Student: The target is a BRCT domain-containing protein from flowering plants (Mesangiospermae), and the site mixes greasy side chains with histidines and charged groups. How does a binder cover the first without burying the others unpartnered? Here are the sequences.

Target: MTEGSSPAKTFVGVRFLLLGFDPFDEHQVRSKLVDCGGEDVAYYSPNCTHVIVDKIVYDDPVCVAARNDAKTLVTALWVHHSFDVGLPIDPTSALLEAGDLFH

Starting binder, a 78-residue minibinder: MSKRERMIRKLRKNVKRAKKLAPYFSSAKYAARKMEEAIEELKKAKSKEELEKVYKRARARLLEAKIVIEFFEKVLAQ

A model of the two together, with the target as the first chain:
Amino acid sequence: MTEGSSPAKTFVGVRFLLLGFDPFDEHQVRSKLVDCGGEDVAYYSPNCTHVIVDKIVYDDPVCVAARNDAKTLVTALWVHHSFDVGLPIDPTSALLEAGDLFH
Amino acid sequence: MSKRERMIRKLRKNVKRAKKLAPYFSSAKYAARKMEEAIEELKKAKSKEELEKVYKRARARLLEAKIVIEFFEKVLAQ
């Protein structure tokens, strides 16, 4: 590969699981994560650090599990926003984006 | 004006804001698309139960979009 690269490292240390996306959204989110240092873990496990969903449903078993296991639970918008900024944004903002306040 | 119509109006306003940012910020492009999808879901909801579900999703999309819109509008205003 002849591309001169300083690949972005925005998502280094992020071991992610994507849930609930249509194929178009999933591809775009996965591409940004992987291209910027993230690792796709394929399933919920102790190795997973981030659960990334299309939308948060408070009582969904995976959302309950992520909260109980202290994993970062965010939507795709966190990924797109962090990508635009070039560094991971505060996940607390992502909780507001996930509609946690509607319960 | 109904709760549904008020939400659609808010979403349309913020789609316009997001589309001005979309050439520069992919998060704004994404937010605009999700809000447009929410508008269509609100227009199509037929039952009270479906409308309640769709409305909650639309409000969540609006709130998350406004965070991105306000962030980058502030950046561009400097």

Tutor: It has to match each patch in shape and polarity. Every structure and binding effect here is computed, with none measured. Each candidate mutates the parent, the best binder so far.

Student: Do phenylalanine in place of Tyr30, leucine in place of Arg59 and alanine in place of Leu63 weaken or strengthen its grip?

Tutor: They weaken it, by prediction. In helix 2, Phe30 rests on target Ala76, Leu77 and His80, just as tyrosine does. In helix 3, position 59 gains only a brush with target Leu101, and 63 still has no steady partner. These contacts don't explain the loss.

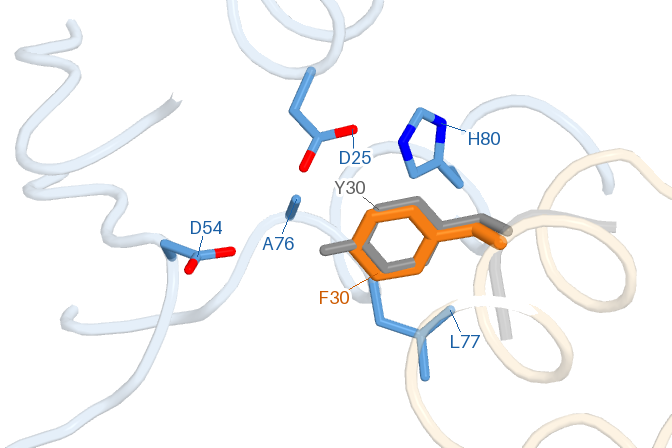
Phenylalanine (orange) in place of Tyr30 (gray), with target Ala76, Leu77 and His80 in blue. These views use one predicted model apiece and draw its polar contacts as dashes; a bond that most other predictions lack is treated as absent in the text.

Student: Assess whether arginine in place of Tyr30 and glutamate in place of Phe71 damage binding.

Tutor: They do; predicted binding suffers badly, and no reliable complex emerges. The parent's Phe71, in helix 3, covers target His81 and Val85. Trading both rings for charges plausibly spoils their nonpolar packing.

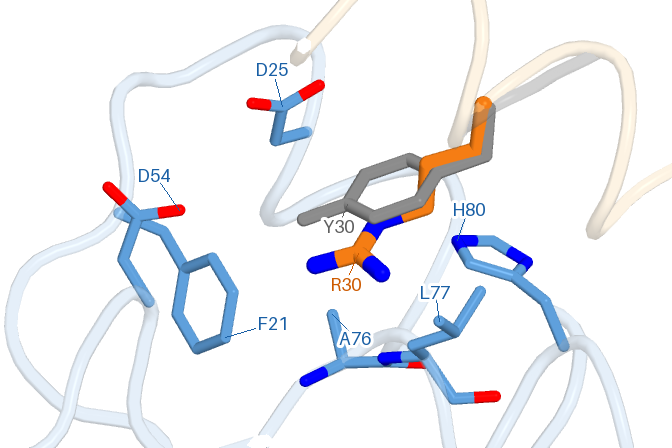
Arginine in place of Tyr30, overlaid on the parent's pose, near target Ala76, Leu77 and His80.

Student: Could arginine in place of Ser27, lysine in place of Leu63 and alanine in place of Glu64 boost affinity?

Tutor: No, modelled binding falls sharply, and the placement becomes uncertain. Ser27, in helix 2, nestles against target His80 and His81 and hydrogen-bonds to Asp84, so arginine may not fit. Alanine also cannot make the hydrogen bond from Glu64, in helix 3, to target Thr75.

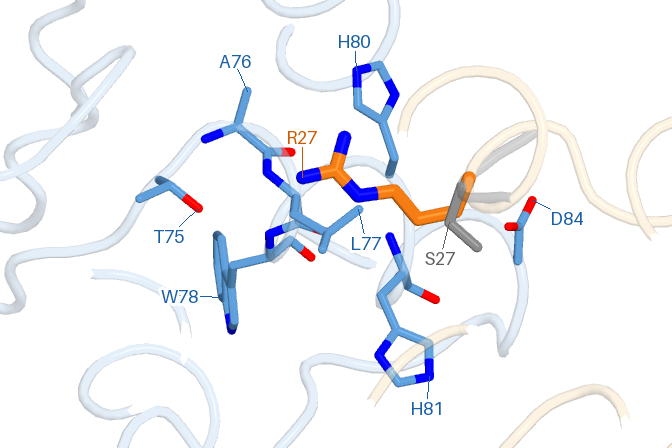
Arginine in place of Ser27, overlaid on the parent's pose, near target His80, His81 and Asp84.

Student: Do phenylalanine in place of Arg61, lysine in place of Glu70 and asparagine in place of Phe71 loosen or tighten the grip?

Tutor: Neither; the predicted grip is essentially unchanged. Position 61, in helix 3, gives up its salt bridge and backbone hydrogen bond with target Asp54 and leans on Leu77 instead. Asn71 only grazes target His81 and Val85, and position 70 stays uninvolved. New packing may offset the losses.

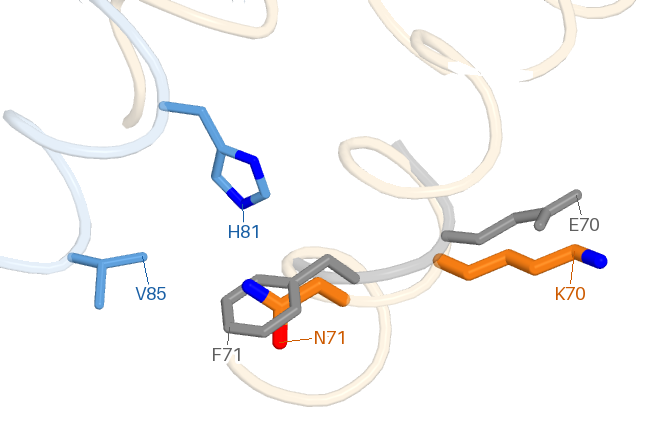
Asparagine in place of Phe71 and lysine in place of Glu70, with target His81 and Val85.

Student: Do tryptophan in place of Ser26, serine in place of Tyr30 and methionine in place of Val68 damage binding?

Tutor: They do; computed binding suffers greatly. Trp26, in helix 2, meets target Gln28 and His80 and keeps the backbone bond to Asp84, but loses serine's side-chain bonds to Lys32 and Asp84. Ser30 scarcely reaches target His80. Met68, in helix 3, keeps valine's contact with target His81 but not Leu77. Uncovering that leucine may be costly.

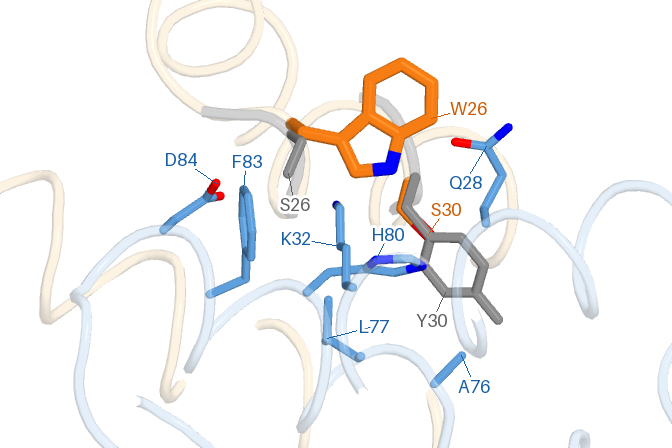
Tryptophan in place of Ser26 and serine in place of Tyr30, with target Gln28, Leu77, His80 and Asp84.

Student: Could serine in place of Lys34 and leucine in place of Glu64 boost binding?

Tutor: No, a large drop is predicted, without a dependable pose. Lys34, in helix 2, forms salt bridges with target Asp25 and Asp54, which serine cannot. Leucine might preserve Glu64's contact with target Leu77, but not its bond to Thr75.

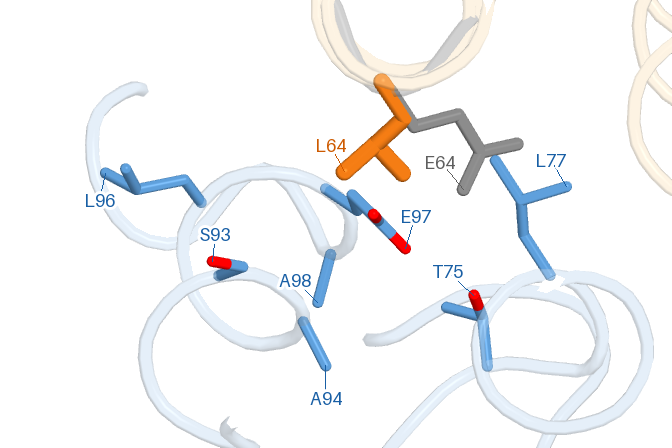
Leucine in place of Glu64, overlaid on the parent's pose, near target Thr75, Leu77 and Glu97.

Student: Do leucine in place of Arg33 and alanine in place of Arg59 weaken or strengthen the hold?

Tutor: They weaken the modelled hold. Arg33, in helix 2, lies against target Phe24 and pairs with Asp25; leucine does neither. Position 59 has no lasting contact either way, so Arg33 is the likelier loss.

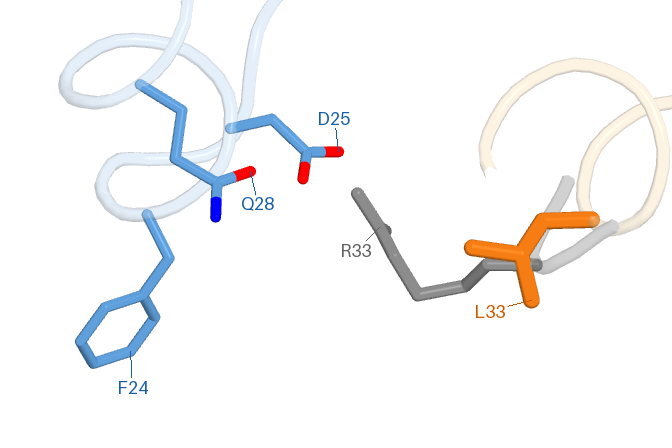
Leucine in place of Arg33, with target Phe24 and Asp25.

Student: Assess whether arginine in place of Tyr30 and alanine in place of Leu63 harm binding.

Tutor: They do, severely, in a prediction that settles on no clear arrangement. Phe71 is intact this time and Leu63 has no steady target partner. That suggests arginine poorly replaces the ring over target Ala76, Leu77 and His80, though alanine could affect the binder's fold.

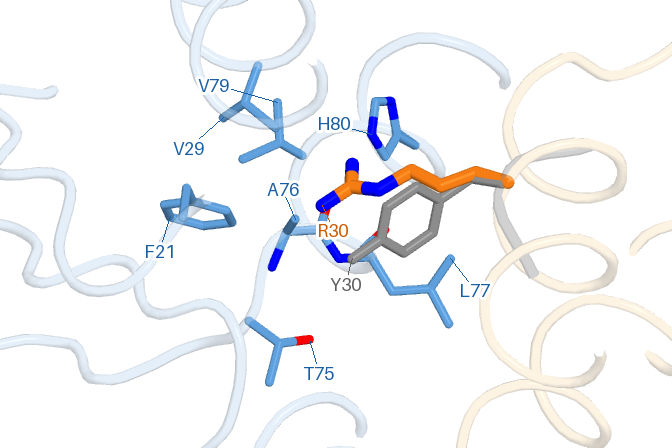
Arginine in place of Tyr30, overlaid on the parent's pose, among target Ala76, Leu77 and His80.

Student: Could lysine in place of Phe25 and lysine in place of Arg61 raise affinity?

Tutor: No, expected affinity drops steeply, and the docking is unreliable. The binder loses the loop ring that rests on target Asp84. Lys61 keeps a positive charge but may not reproduce arginine's bonds to target Asp54. Either could matter.

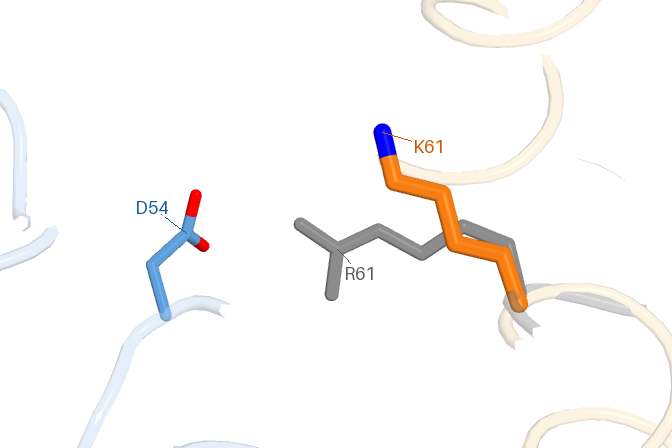
Lysine in place of Arg61, overlaid on the parent's pose, near target Asp54.

Student: Do glutamine in place of Tyr30 and alanine in place of Glu64 weaken or strengthen binding?

Tutor: They greatly weaken predicted binding, leaving no trustworthy pose. Both original residues touch target Leu77, and a flexible amide and a methyl group probably cover it poorly. The bond to target Thr75 also becomes impossible.

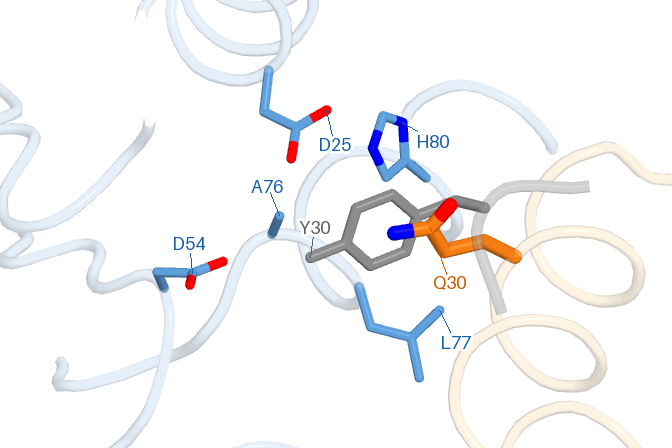
Glutamine in place of Tyr30, with target Ala76, Leu77 and His80.

Student: Do valine in place of Phe25 and glutamine in place of Ser27 damage binding?

Tutor: They do; modelled binding suffers heavily, with the complex left in doubt. Both positions meet target Asp84 in the parent. Valine offers less surface, while glutamine can hydrogen-bond but may be too long for serine's niche.

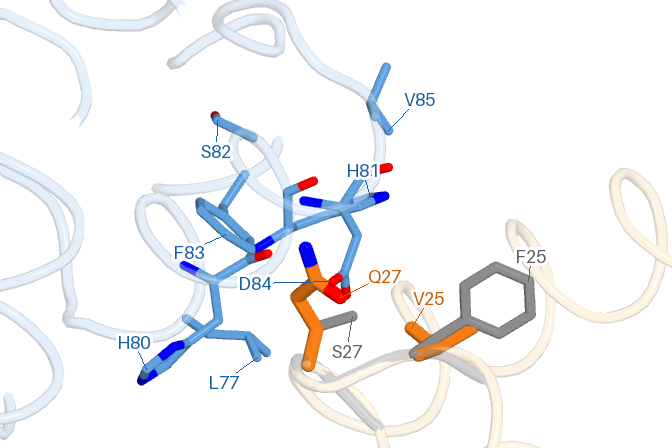
Glutamine in place of Ser27 and valine in place of Phe25, overlaid on the parent's pose, near target His80, His81 and Asp84.

Student: Could tryptophan in place of Tyr30 and glycine in place of Ala65 boost affinity?

Tutor: No, computed affinity falls a long way. Trp30 keeps target Ala76 and His80 and reaches Asp25, but leaves Leu77, despite which binder Arg33 gains a hydrogen bond to target Gln28. Gly65 loses alanine's light touch on target Leu77 and may loosen helix 3.

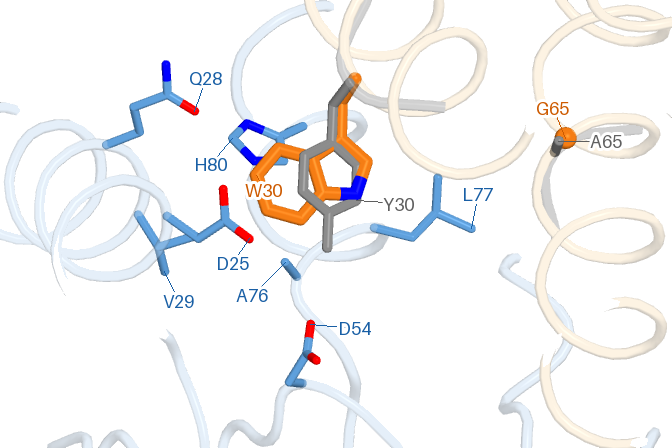
Tryptophan in place of Tyr30 and glycine in place of Ala65, with target Asp25, Ala76, Leu77 and His80.

Student: Do leucine in place of Ser26, glutamine in place of Lys56 and leucine in place of Phe71 loosen or tighten the grip?

Tutor: They loosen the predicted grip greatly, and no convincing pose remains. Leu26 has no hydroxyl for target Lys32 or Asp84. Lys56 has no steady partner, and an earlier candidate tolerates losing the ring at 71, so I suspect position 26 most.

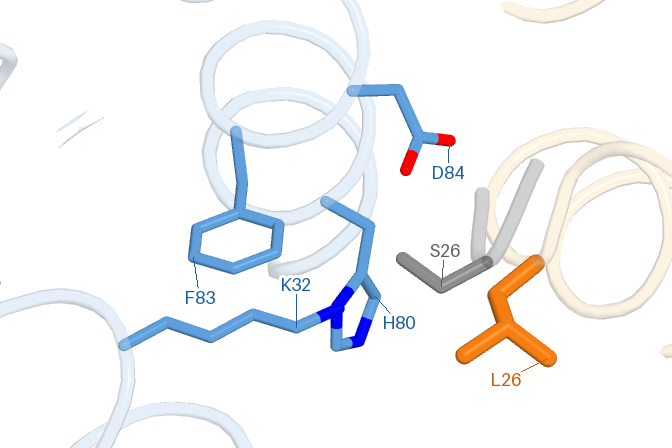
Leucine in place of Ser26, with target Lys32 and Asp84.

Student: Assess whether asparagine in place of Arg57 and tyrosine in place of Phe71 damage binding.

Tutor: They don't; predicted binding improves, and this becomes the parent. Arg57, in helix 3, holds a positive charge close to target Lys55. Asparagine keeps the contact and presumably relieves the repulsion. Tyr71 still covers target His81 and Val85. Neither mutation is tested alone.

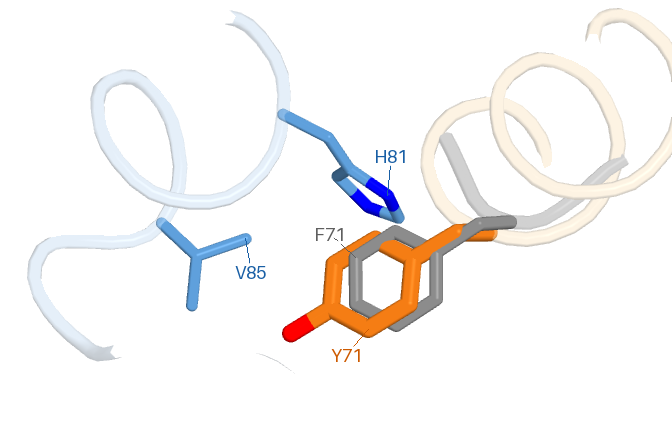
Tyrosine in place of Phe71, with target His81 and Val85.

Student: Could isoleucine in place of Arg33, proline in place of Arg61 and isoleucine in place of Val68 boost binding?

Tutor: No, modelled binding is much weaker, and the binder shifts. Ile68 retains target Leu77 and His81, but both arginines' salt bridges go, and Pro61, which may distort its helix, meets target Thr75. Binder Tyr30 leaves target Leu77, and binder Lys34 leaves target Asp25. New contacts, including binder Met7 with target Phe102, apparently cannot compensate.

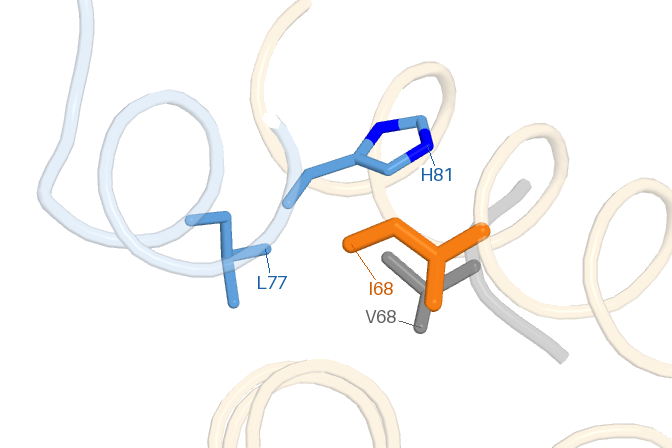
Isoleucine in place of Val68, with target Leu77 and His81.

Student: Do arginine in place of Asn57, phenylalanine in place of Arg61 and lysine in place of Phe72 weaken or strengthen the hold?

Tutor: They weaken it sharply in the prediction, which finds no secure placement. A positive charge returns near target Lys55, and helix 3 loses the ring covering target His81, Asp84 and Val85. Arg57 and Phe61 coexist in an earlier candidate that holds level, making Lys72 the main suspect.

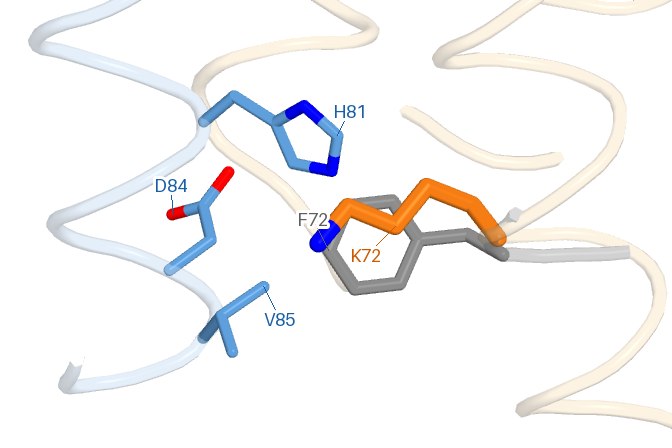
Lysine in place of Phe72, overlaid on the parent's pose, near target His81, Asp84 and Val85.

Student: Do asparagine in place of Glu40 and histidine in place of Val68 harm binding?

Tutor: They do; computed binding suffers. Yet His68 keeps target Leu77 and His81 and adds a hydrogen bond to the latter, while position 40, in helix 2, stays off the interface. The contacts leave this loss unexplained.

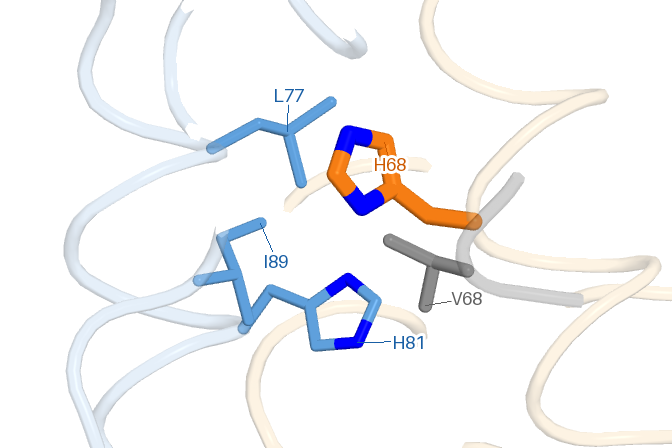
Histidine in place of Val68, with target Leu77 and His81.

Student: Could tyrosine in place of Phe25, proline in place of Ile67 and histidine in place of Val68 boost affinity?

Tutor: Yes, predicted affinity rises, and all are kept. Tyr25 still rests on target Asp84, and His68 again bonds to target His81. Pro67, in helix 3, drops isoleucine's faint contacts with target His81 and Glu97, and binder Ser26 loses its bond to target Lys32. Since His68 also appears in a weaker candidate, the gain can only be assigned to the combination.

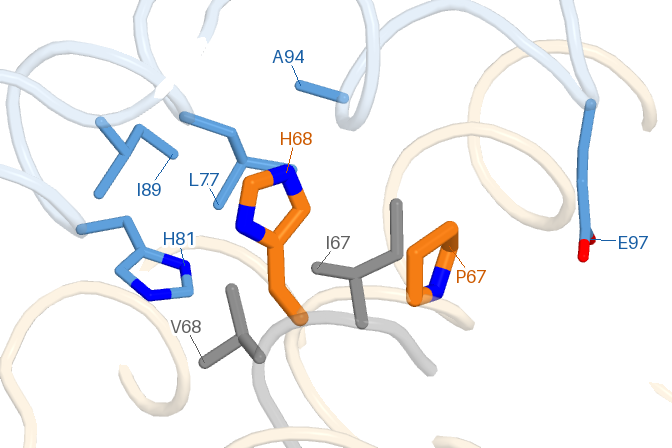
Histidine in place of Val68 and proline in place of Ile67, with target Leu77, His81 and Glu97.

Student: Which design is best overall?

Tutor: That one, carrying Tyr25, Asn57, Pro67, His68 and Tyr71. Its predicted binding is far better than the starting design's, with a confidently modelled interface.

Final binder: MSKRERMIRKLRKNVKRAKKLAPYYSSAKYAARKMEEAIEELKKAKSKEELEKVYKNARARLLEAKPHIEYFEKVLAQ

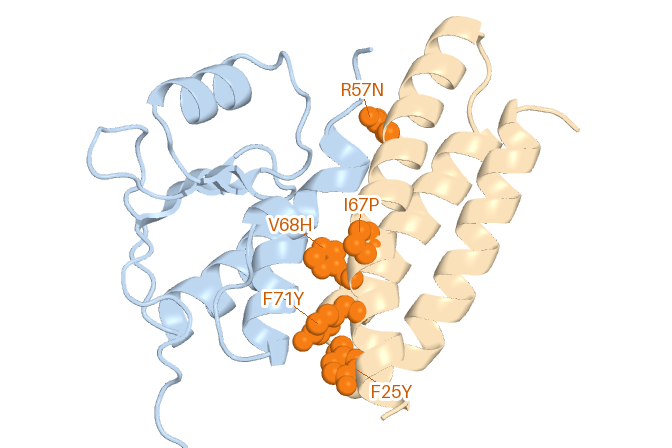
The final complex, with the target pale blue, the binder pale orange and the mutated side chains as orange spheres.

Student: So what does this target want?

Tutor: The predictions favor small hydroxyl side chains at binder positions 26 and 27 to bond with target Asp84, flanked by rings at 25 and 72. They favor tyrosine at 30 over target Ala76, Leu77 and His80, and glutamate at 64 for target Thr75. Arg33 and Lys34 complement target Asp25, and Arg61 complements target Asp54, although 61 and 71 show some tolerance. Neutral asparagine at 57 suits target Lys55, and histidine at 68 suits target His81 in the right company.

With mutations always grouped, individual roles remain inferences. Still, the predictions argue against bulk at 26 and 27, charge at 30 or 72, a positive residue beside target Lys55, and leaving target Leu77 uncovered.